Substitutions in a minibinder against a Clp R domain protein

The target is a Clp R domain-containing protein from Actinomycetes.

Target sequence: MGKVNVYLPNDLERAVRAAGLSISAICQAALQRELSALERLRSEGQAPYTPRLRAILDGAKADQARQGRDVTALDLAGAIARHGENLGARTLTALGIELPEPQPESAAAATDGHSRLAPDAVDVLTAAYKVAAEMRHQHLGTEHVVIALAAEDSPLHDVFSVLGISDRLVQQQVERLLDNPWTTDHAAPEDNTARLDRLDQEVQRIAAEIANLRATDA

Starting minibinder: MSFFSSVKEMSDILENEIKNGEITKERIEYFRGAVASFYGDLEITSKDYKRYMKILDLLEKNI

The predicted pose of the binder on its target:
Amino acid sequence: MGKVNVYLPNDLERAVRAAGLSISAICQAALQRELSALERLRSEGQAPYTPRLRAILDGAKADQARQGRDVTALDLAGAIARHGENLGARTLTALGIELPEPQPESAAAATDGHSRLAPDAVDVLTAAYKVAAEMRHQHLGTEHVVIALAAEDSPLHDVFSVLGISDRLVQQQVERLLDNPWTTDHAAPEDNTARLDRLDQEVQRIAAEIANLRATDA
Amino acid sequence: MSFFSSVKEMSDILENEIKNGEITKERIEYFRGAVASFYGDLEITSKDYKRYMKILDLLEKNI
């Protein structure tokens, strides 16, 4: 068992102790959640990617496998932009972001003929996963990747910062598009009213059944 | 792993799992991810996203 020292503001420490909370248990649970998130990203088959981000990643890997090199952060950003029919690409277009051209020699060669994510792409996806968590989203989509690309520690930060565009501004644009996603050339979504009404009815039936069982125990 | 091929498929499977008593807290989390994925891919509206999430919240409280 290892010991780690952490700094807590005095007011926070007092409040946690007054509530009877275990600092050690909370820290362990939080650290375990972060480690599990990293393992999910490293095991690409368990990551909560949207279907479009999954398709974009698979396409980028196939393209770079033909060139004998791993997928870099720039390759990933370019694949998002070229696909076009995703929230990340729409965000980049709305902000006027133009990506630099990928350099053929900038990525490590694939070691066994299988294309992988280069370390900077893994770092971007890890950051994107944290962005999604902070937004309380349970999915990882192209929108989270482009927010992460704008962050100060991103390999593509300078692409955004030269235009005065912070990751906060990118996130604001993502949120605007989520509030009005149908102002583009996308077809309107299906009408889900009947499906939602049926689901609501089934859940209300269960809730009433549970309430009745509790009443009969009284 | 891929979620569902369509919003219709997801909704039908969720409805059947509720009716058959097969729904668990782990499955609810999976459906939350699927709903969020469709929303992020512009397949459902903000209104429908909120309705799906509210339904899943109520379901979780009652199992």
């Amino acid at each position: 068992m290892g010991k780690v020292n952490v700094y807590l503001p005095n007011d926070l420490e007092r409040a946690v102790r007054a509530a009877g909370l275990s600092i050690s248990a909370i820290c362990q649970a939080a650290l375990q959640r972060e480690l599990s998130a990293l393992e999910r990203l490293r095991s690409e088959g368990q990551a909560p990617y949207t279907p479009r981000l999954r398709a974009i990643l698979d396409g980028a890997k196939a393209d770079q496998a033909r060139q004998g090199r791993d997928v870099t952060a720039l390759d990933l950003a370019g694949a998002i932009a070229r696909h076009g029919e995703n929230l990340g690409a729409r965000t980049l277009t709305a902000l006027g972001i133009e990506l630099p051209e990928p350099q053929p020699e900038s990525a490590a060669a694939a070691t066994d003929g299988h294309s992988r994510l280069a370390p900077d792409a893994v770092d971007v996806l890890t950051a994107a996963y944290k962005v999604a968590a902070e937004m309380r989203h349970q999915h990882l989509g192209t929108e989270h990747v482009v927010i992460a690309l704008a962050a100060e520690d991103s390999p593509l930060h300078d692409v955004f910062s030269v235009l005065g565009i912070s990751d906060r501004l990118v996130q604001q644009q993502v949120e605007r598009l989520l509030d009005n996603p149908w102002t583009t050339d996308h077809a309107a979504p299906e009408d889900n009213t009947a499906r939602l009404d049926r689901l609501d009815q089934e859940v209300q039936r269960i809730a009433a059944e549970i309430a009745n069982l509790r009443a009969t125990d009284a | 792993m891929s979620f569902f091929s369509s919003v219709k498929e997801m909704s039908d499977i969720l409805e059947n799992e509720i009716k058959n008593g097969e729904i668990t807290k782990e499955r609810i989390e999976y459906f939350r991810g699927a709903v969020a994925s469709f929303y992020g891919d512009l397949e459902i509206t903000s209104k429908d996203y909120k309705r799906y999430m509210k339904i899943l919240d109520l379901l979780e409280k009652n199992i």

Every structure and every change in binding described here comes from computation, not from measurement.

We begin with D41I, in the binder's second helix. D41 lies against the target's T50 and R52 and hydrogen-bonds with both. Predicted binding is reduced, so the starting design remains the parent, the one we build on. The model cannot place this variant reliably, but isoleucine has no side-chain hydrogen bonds to offer, which probably matters here.

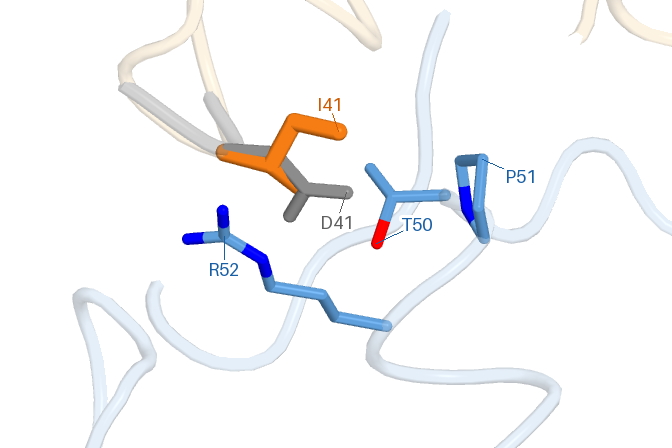
D41I laid onto the parent's pose near target T50, P51 and R52, with the old side chain gray, the new one orange and target residues blue. Each close-up shows one of several predicted models, with close polar atoms joined by dashes; the text follows the consensus of the predictions, so the two can differ.

Next is K19A/S37Y. K19, in the binder's first helix, touches target E202, and S37, in the second, touches target T50. The pair ranks worse and is dropped. Its position on the target is uncertain; a crowded tyrosine or the loss of a positive charge beside E202 could be responsible.

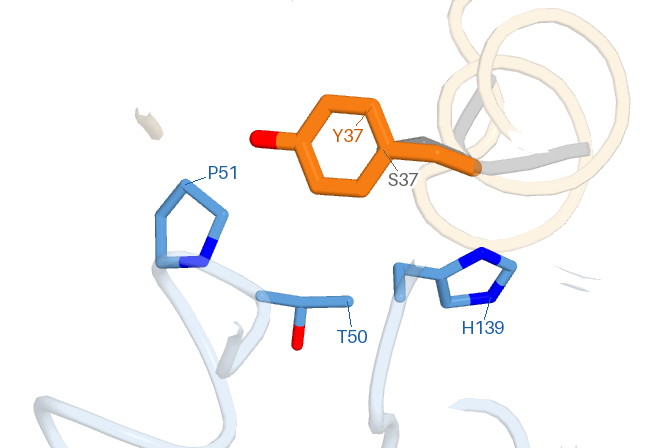
S37Y with target T50, P51 and H139.

K19P/G40M changes that same lysine along with G40, a second-helix residue that only grazes target L87, H139 and E143. By the model, this variant is less likely to bind, and the parent stays. No dependable complex emerges. Proline may disturb the helix, or methionine may be too large for the space.

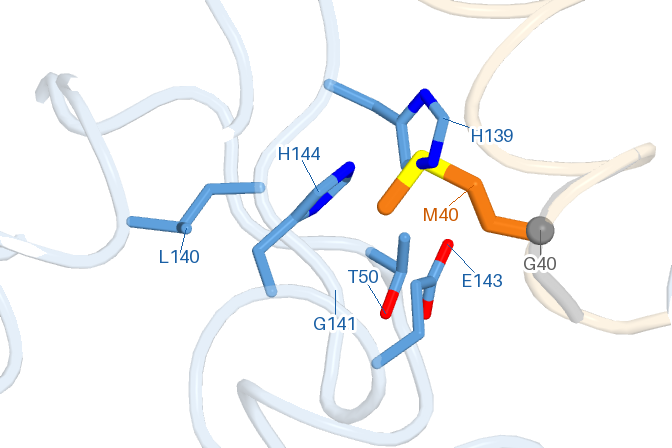
G40M laid onto the parent's pose, near target T50, H139 and E143.

Y52R takes us to the binder's third helix, where the tyrosine rests on target L196 and L199. It ranks worse, and we keep the tyrosine. The new contacts are unclear, but a charged arginine is presumably a poorer partner for leucines than an aromatic ring is.

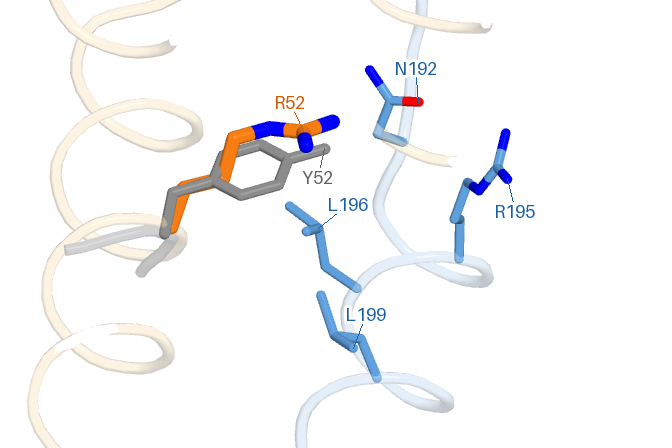
Y52R with target N192, R195, L196 and L199.

Now consider A36H/D48T. In the second helix, A36 touches target H139 and bonds to it through its backbone. In the third, D48 hydrogen-bonds to target N192 and leans on L196. Predicted binding is reduced, and neither substitution is kept. Without a trustworthy structure, we can only suspect that histidine crowds its site or that threonine cannot reach N192.

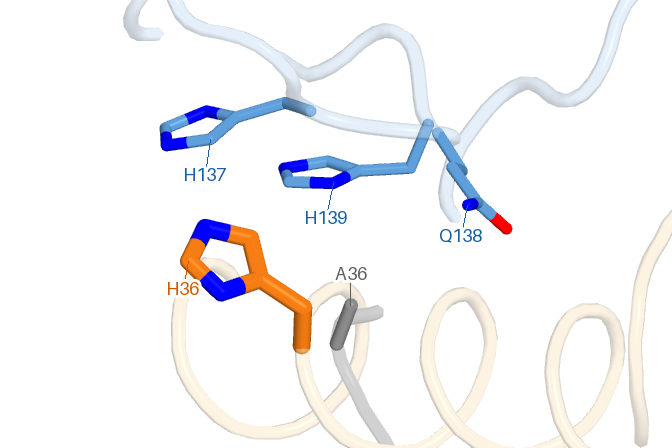
A36H with target H137, Q138 and H139.

F3L/K19E/I44N alters the lysine beside target E202 and two binder loop residues: F3, which has no consistent partner, and I44, which brushes target W182, P189 and N192. The variant ranks worse and is set aside. Its placement is unresolved. Repulsion between the new glutamate and E202 is plausible, though the three effects cannot be separated.

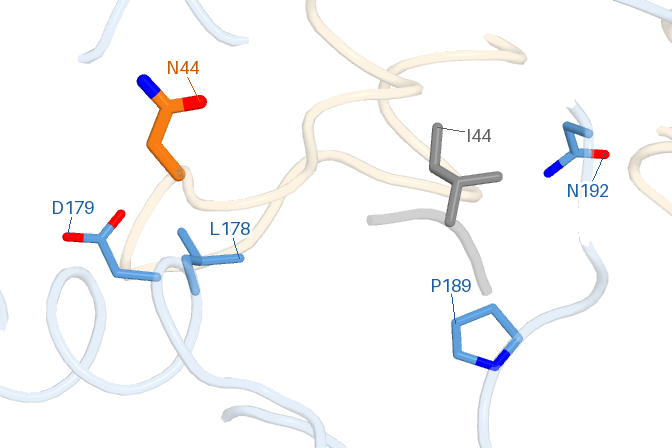
I44N laid onto the parent's pose, near target L178, D179, P189 and N192.

Y39R replaces a second-helix tyrosine that lies against target L178. Predicted binding is greatly improved, and this becomes the parent. R39 still touches L178, but it also hydrogen-bonds to the backbone of target L177 and L178 and forms a salt bridge with D185. A target helix ends here, and its exposed carbonyl oxygens likely suit a long, positive hydrogen-bond donor. Elsewhere, the binder's F3 and E29 pick up target Q138, while A36 loosens from target H139.

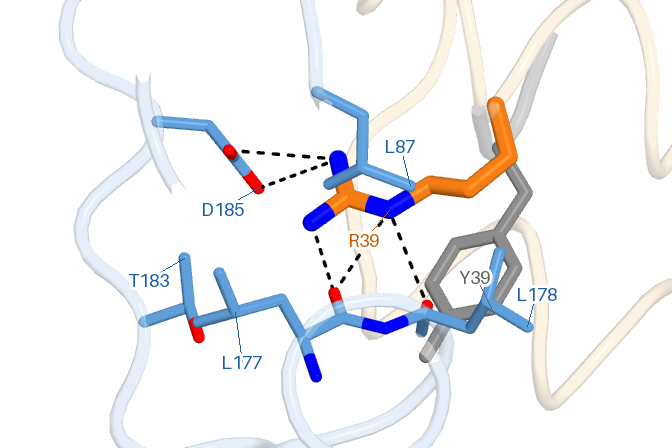
Y39R with target L177, L178, T183 and D185.

From there we try S46N, in the third helix. In the new parent, S46 touches target D179, hydrogen-bonds to the backbone of N180 and uses its own backbone to bond with D185. This ranks far worse, so serine stays. The asparagine merely rests on target P181, and the binder's R39 loses its bond to target L177. In this setting, the larger side chain seems to unsettle the surrounding network.

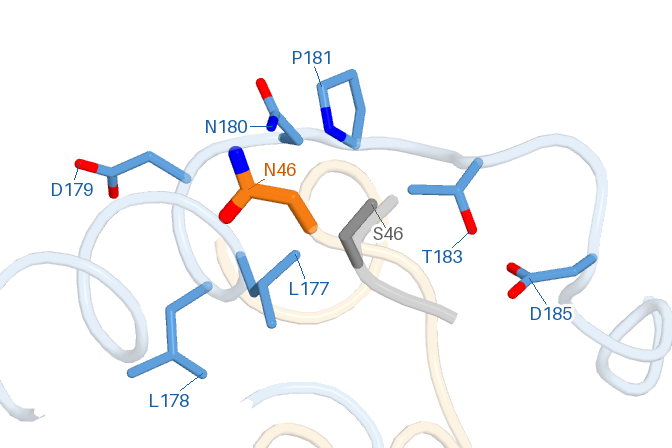
S46N with target D179, N180, P181 and D185.

A36F/S46T/Y52G changes that serine, the alanine lightly touching target H137, H139 and E143, and the tyrosine on target L196 and L199. The model finds it much less likely to bind, and the parent stands. F36 gains contacts, including target M135 and L178, and T46 keeps the bond to target N180, but G52 hardly reaches L196. Losing the ring that covers the leucines is a likely cost, although it is not tested alone.

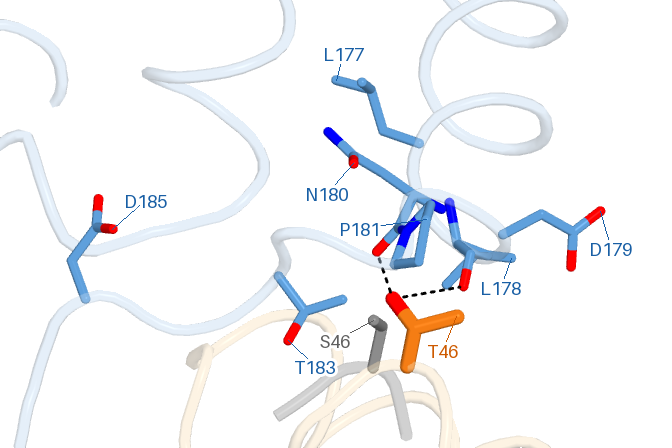
S46T with target D179, N180, P181 and D185.

E29S alters a second-helix residue whose backbone bonds to target Q138. Predicted binding is reduced, and glutamate is retained. Serine keeps that bond and even adds a side-chain bond to Q138, so the contacts do not explain the result.

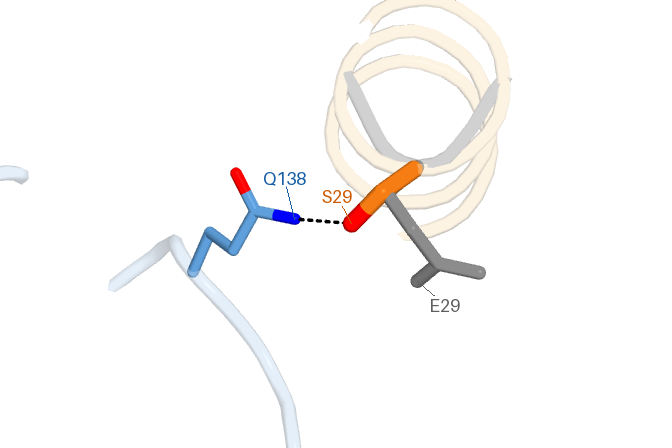
E29S with target Q138.

In D41N/I55V, we revisit the aspartate on target T50 and R52 and shorten a third-helix isoleucine that meets target L196, L199 and D200. The pair ranks far worse and is discarded. N41 loses the hydrogen bond to T50, and V55 reaches only L199. Both the missing negative charge near R52 and the thinner hydrophobic packing may contribute.

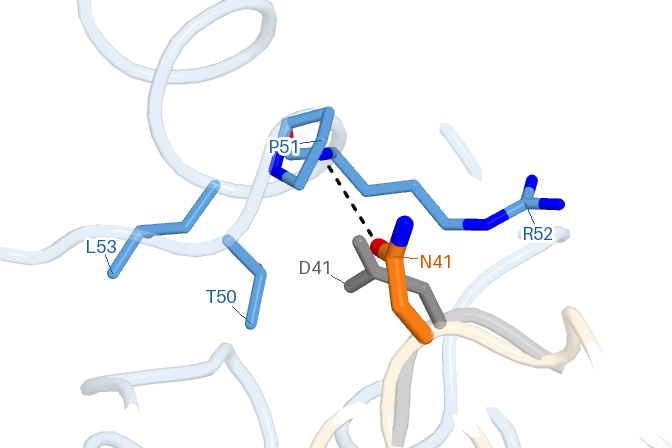
D41N with target T50, P51, R52 and L53.

Next comes E15L/G40S/S46N. In the first helix, E15 lies on target R198 and L199, with a salt bridge to R198. G40 shares a backbone hydrogen bond with target L87, and S46 bonds to target N180 and D185. Predicted binding is improved, and all three substitutions pass into the parent.

L15 gives up the salt bridge but lies along target R198, L199 and E202. S40 touches target H139 and hydrogen-bonds to E143, and N46 now bonds to the backbone of target D179. Notice that S46N alone ranks far worse. Its companions apparently outweigh its cost or let it sit differently, but we cannot say which one helps.

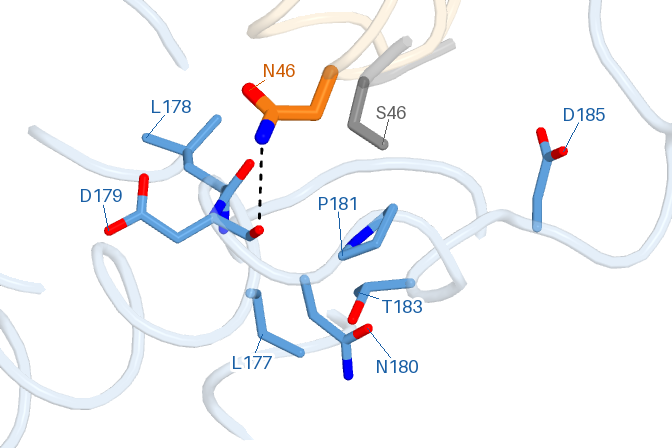
S46N, as part of E15L/G40S/S46N, with target D179, N180, P181 and D185.

D48E lengthens the binder's acidic side chain that bonds to target N192 and touches L196. Predicted binding is essentially unchanged, so we stay with aspartate. Glutamate preserves both interactions and also leans on N192, which suggests that either length serves.

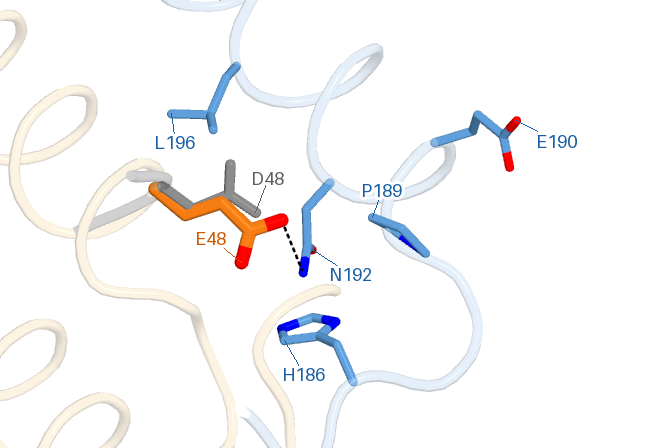
D48E with target P189, N192 and L196.

F3W/F4I sits in the binder's opening loop, where F3 now touches target P48 and F4 has no lasting contact. It ranks better and becomes the parent. W3 hydrogen-bonds to the backbone of target P48 and spreads over P48, P51, Q138 and H139, while the binder's M1 and S5 also settle onto the target. I4 still has no regular partner. Tryptophan's broad ring and NH donor are the likelier explanation, though no variant isolates them.

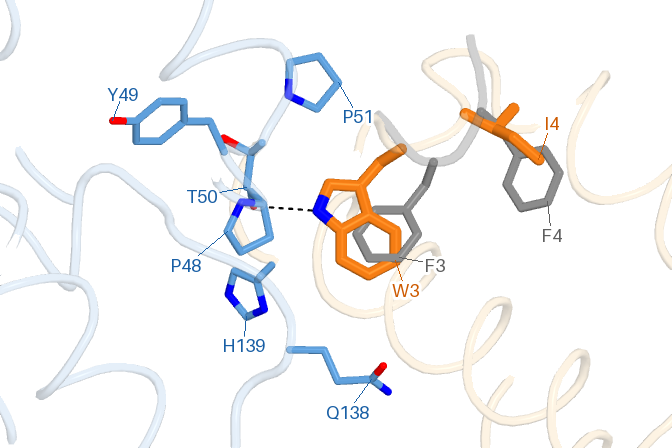
F3W/F4I with target P48, P51, Q138 and H139.

A36G/R51E changes the alanine that skims target H139 and a third-helix arginine that touches target L196 and forms a salt bridge with D197. By the model, this is less likely to bind, and it is not adopted. G36 still skims H139 and E51 still touches L196, but the salt bridge is gone. The reversed charge probably repels D197, and glycine may also loosen the binder's helix.

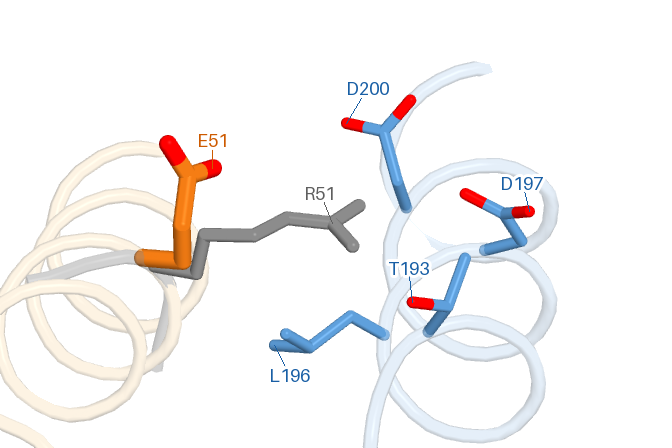
R51E with target T193, L196, D197 and D200.

The best design overall therefore carries F3W/F4I/E15L/Y39R/G40S/S46N. It ranks far better than the start, and its interface is predicted with confidence.

Final sequence: MSWISSVKEMSDILLNEIKNGEITKERIEYFRGAVASFRSDLEITNKDYKRYMKILDLLEKNI

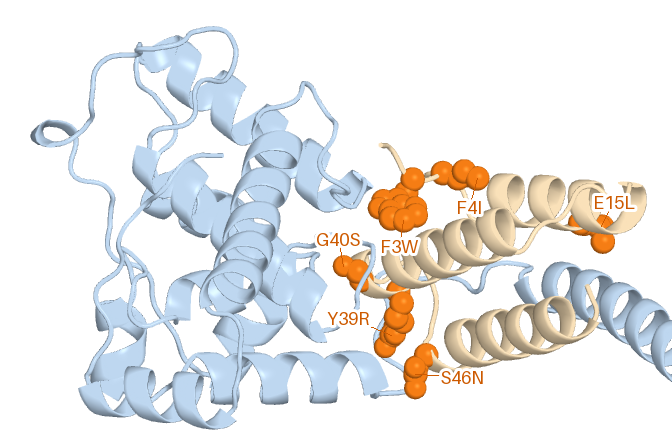
The final complex, with the target pale blue, the binder pale orange and side chains that differ from the start as orange spheres.

So what does this target want from a binder? Most clearly, the predictions favor arginine at binder position 39, donating hydrogen bonds to the target backbone around L177 and L178. They favor aspartate at 41 against target T50 and R52. Along the target helix bearing L196 and L199, they favor large hydrophobic side chains, the binder's Y52 and probably I55. Beside these, either acid serves at 48, and a positive charge at 51 appears to suit target D197.

With less certainty, because they arrive in groups, the predictions favor tryptophan at binder position 3 over the target's prolines, leucine at 15 along target L199, and a small polar serine at 40 near target E143. They argue against replacing the binder's D41, removing the ring at 52, reversing the charge at 51, putting serine at 29, or introducing asparagine at 46 without its companions at 15 and 40.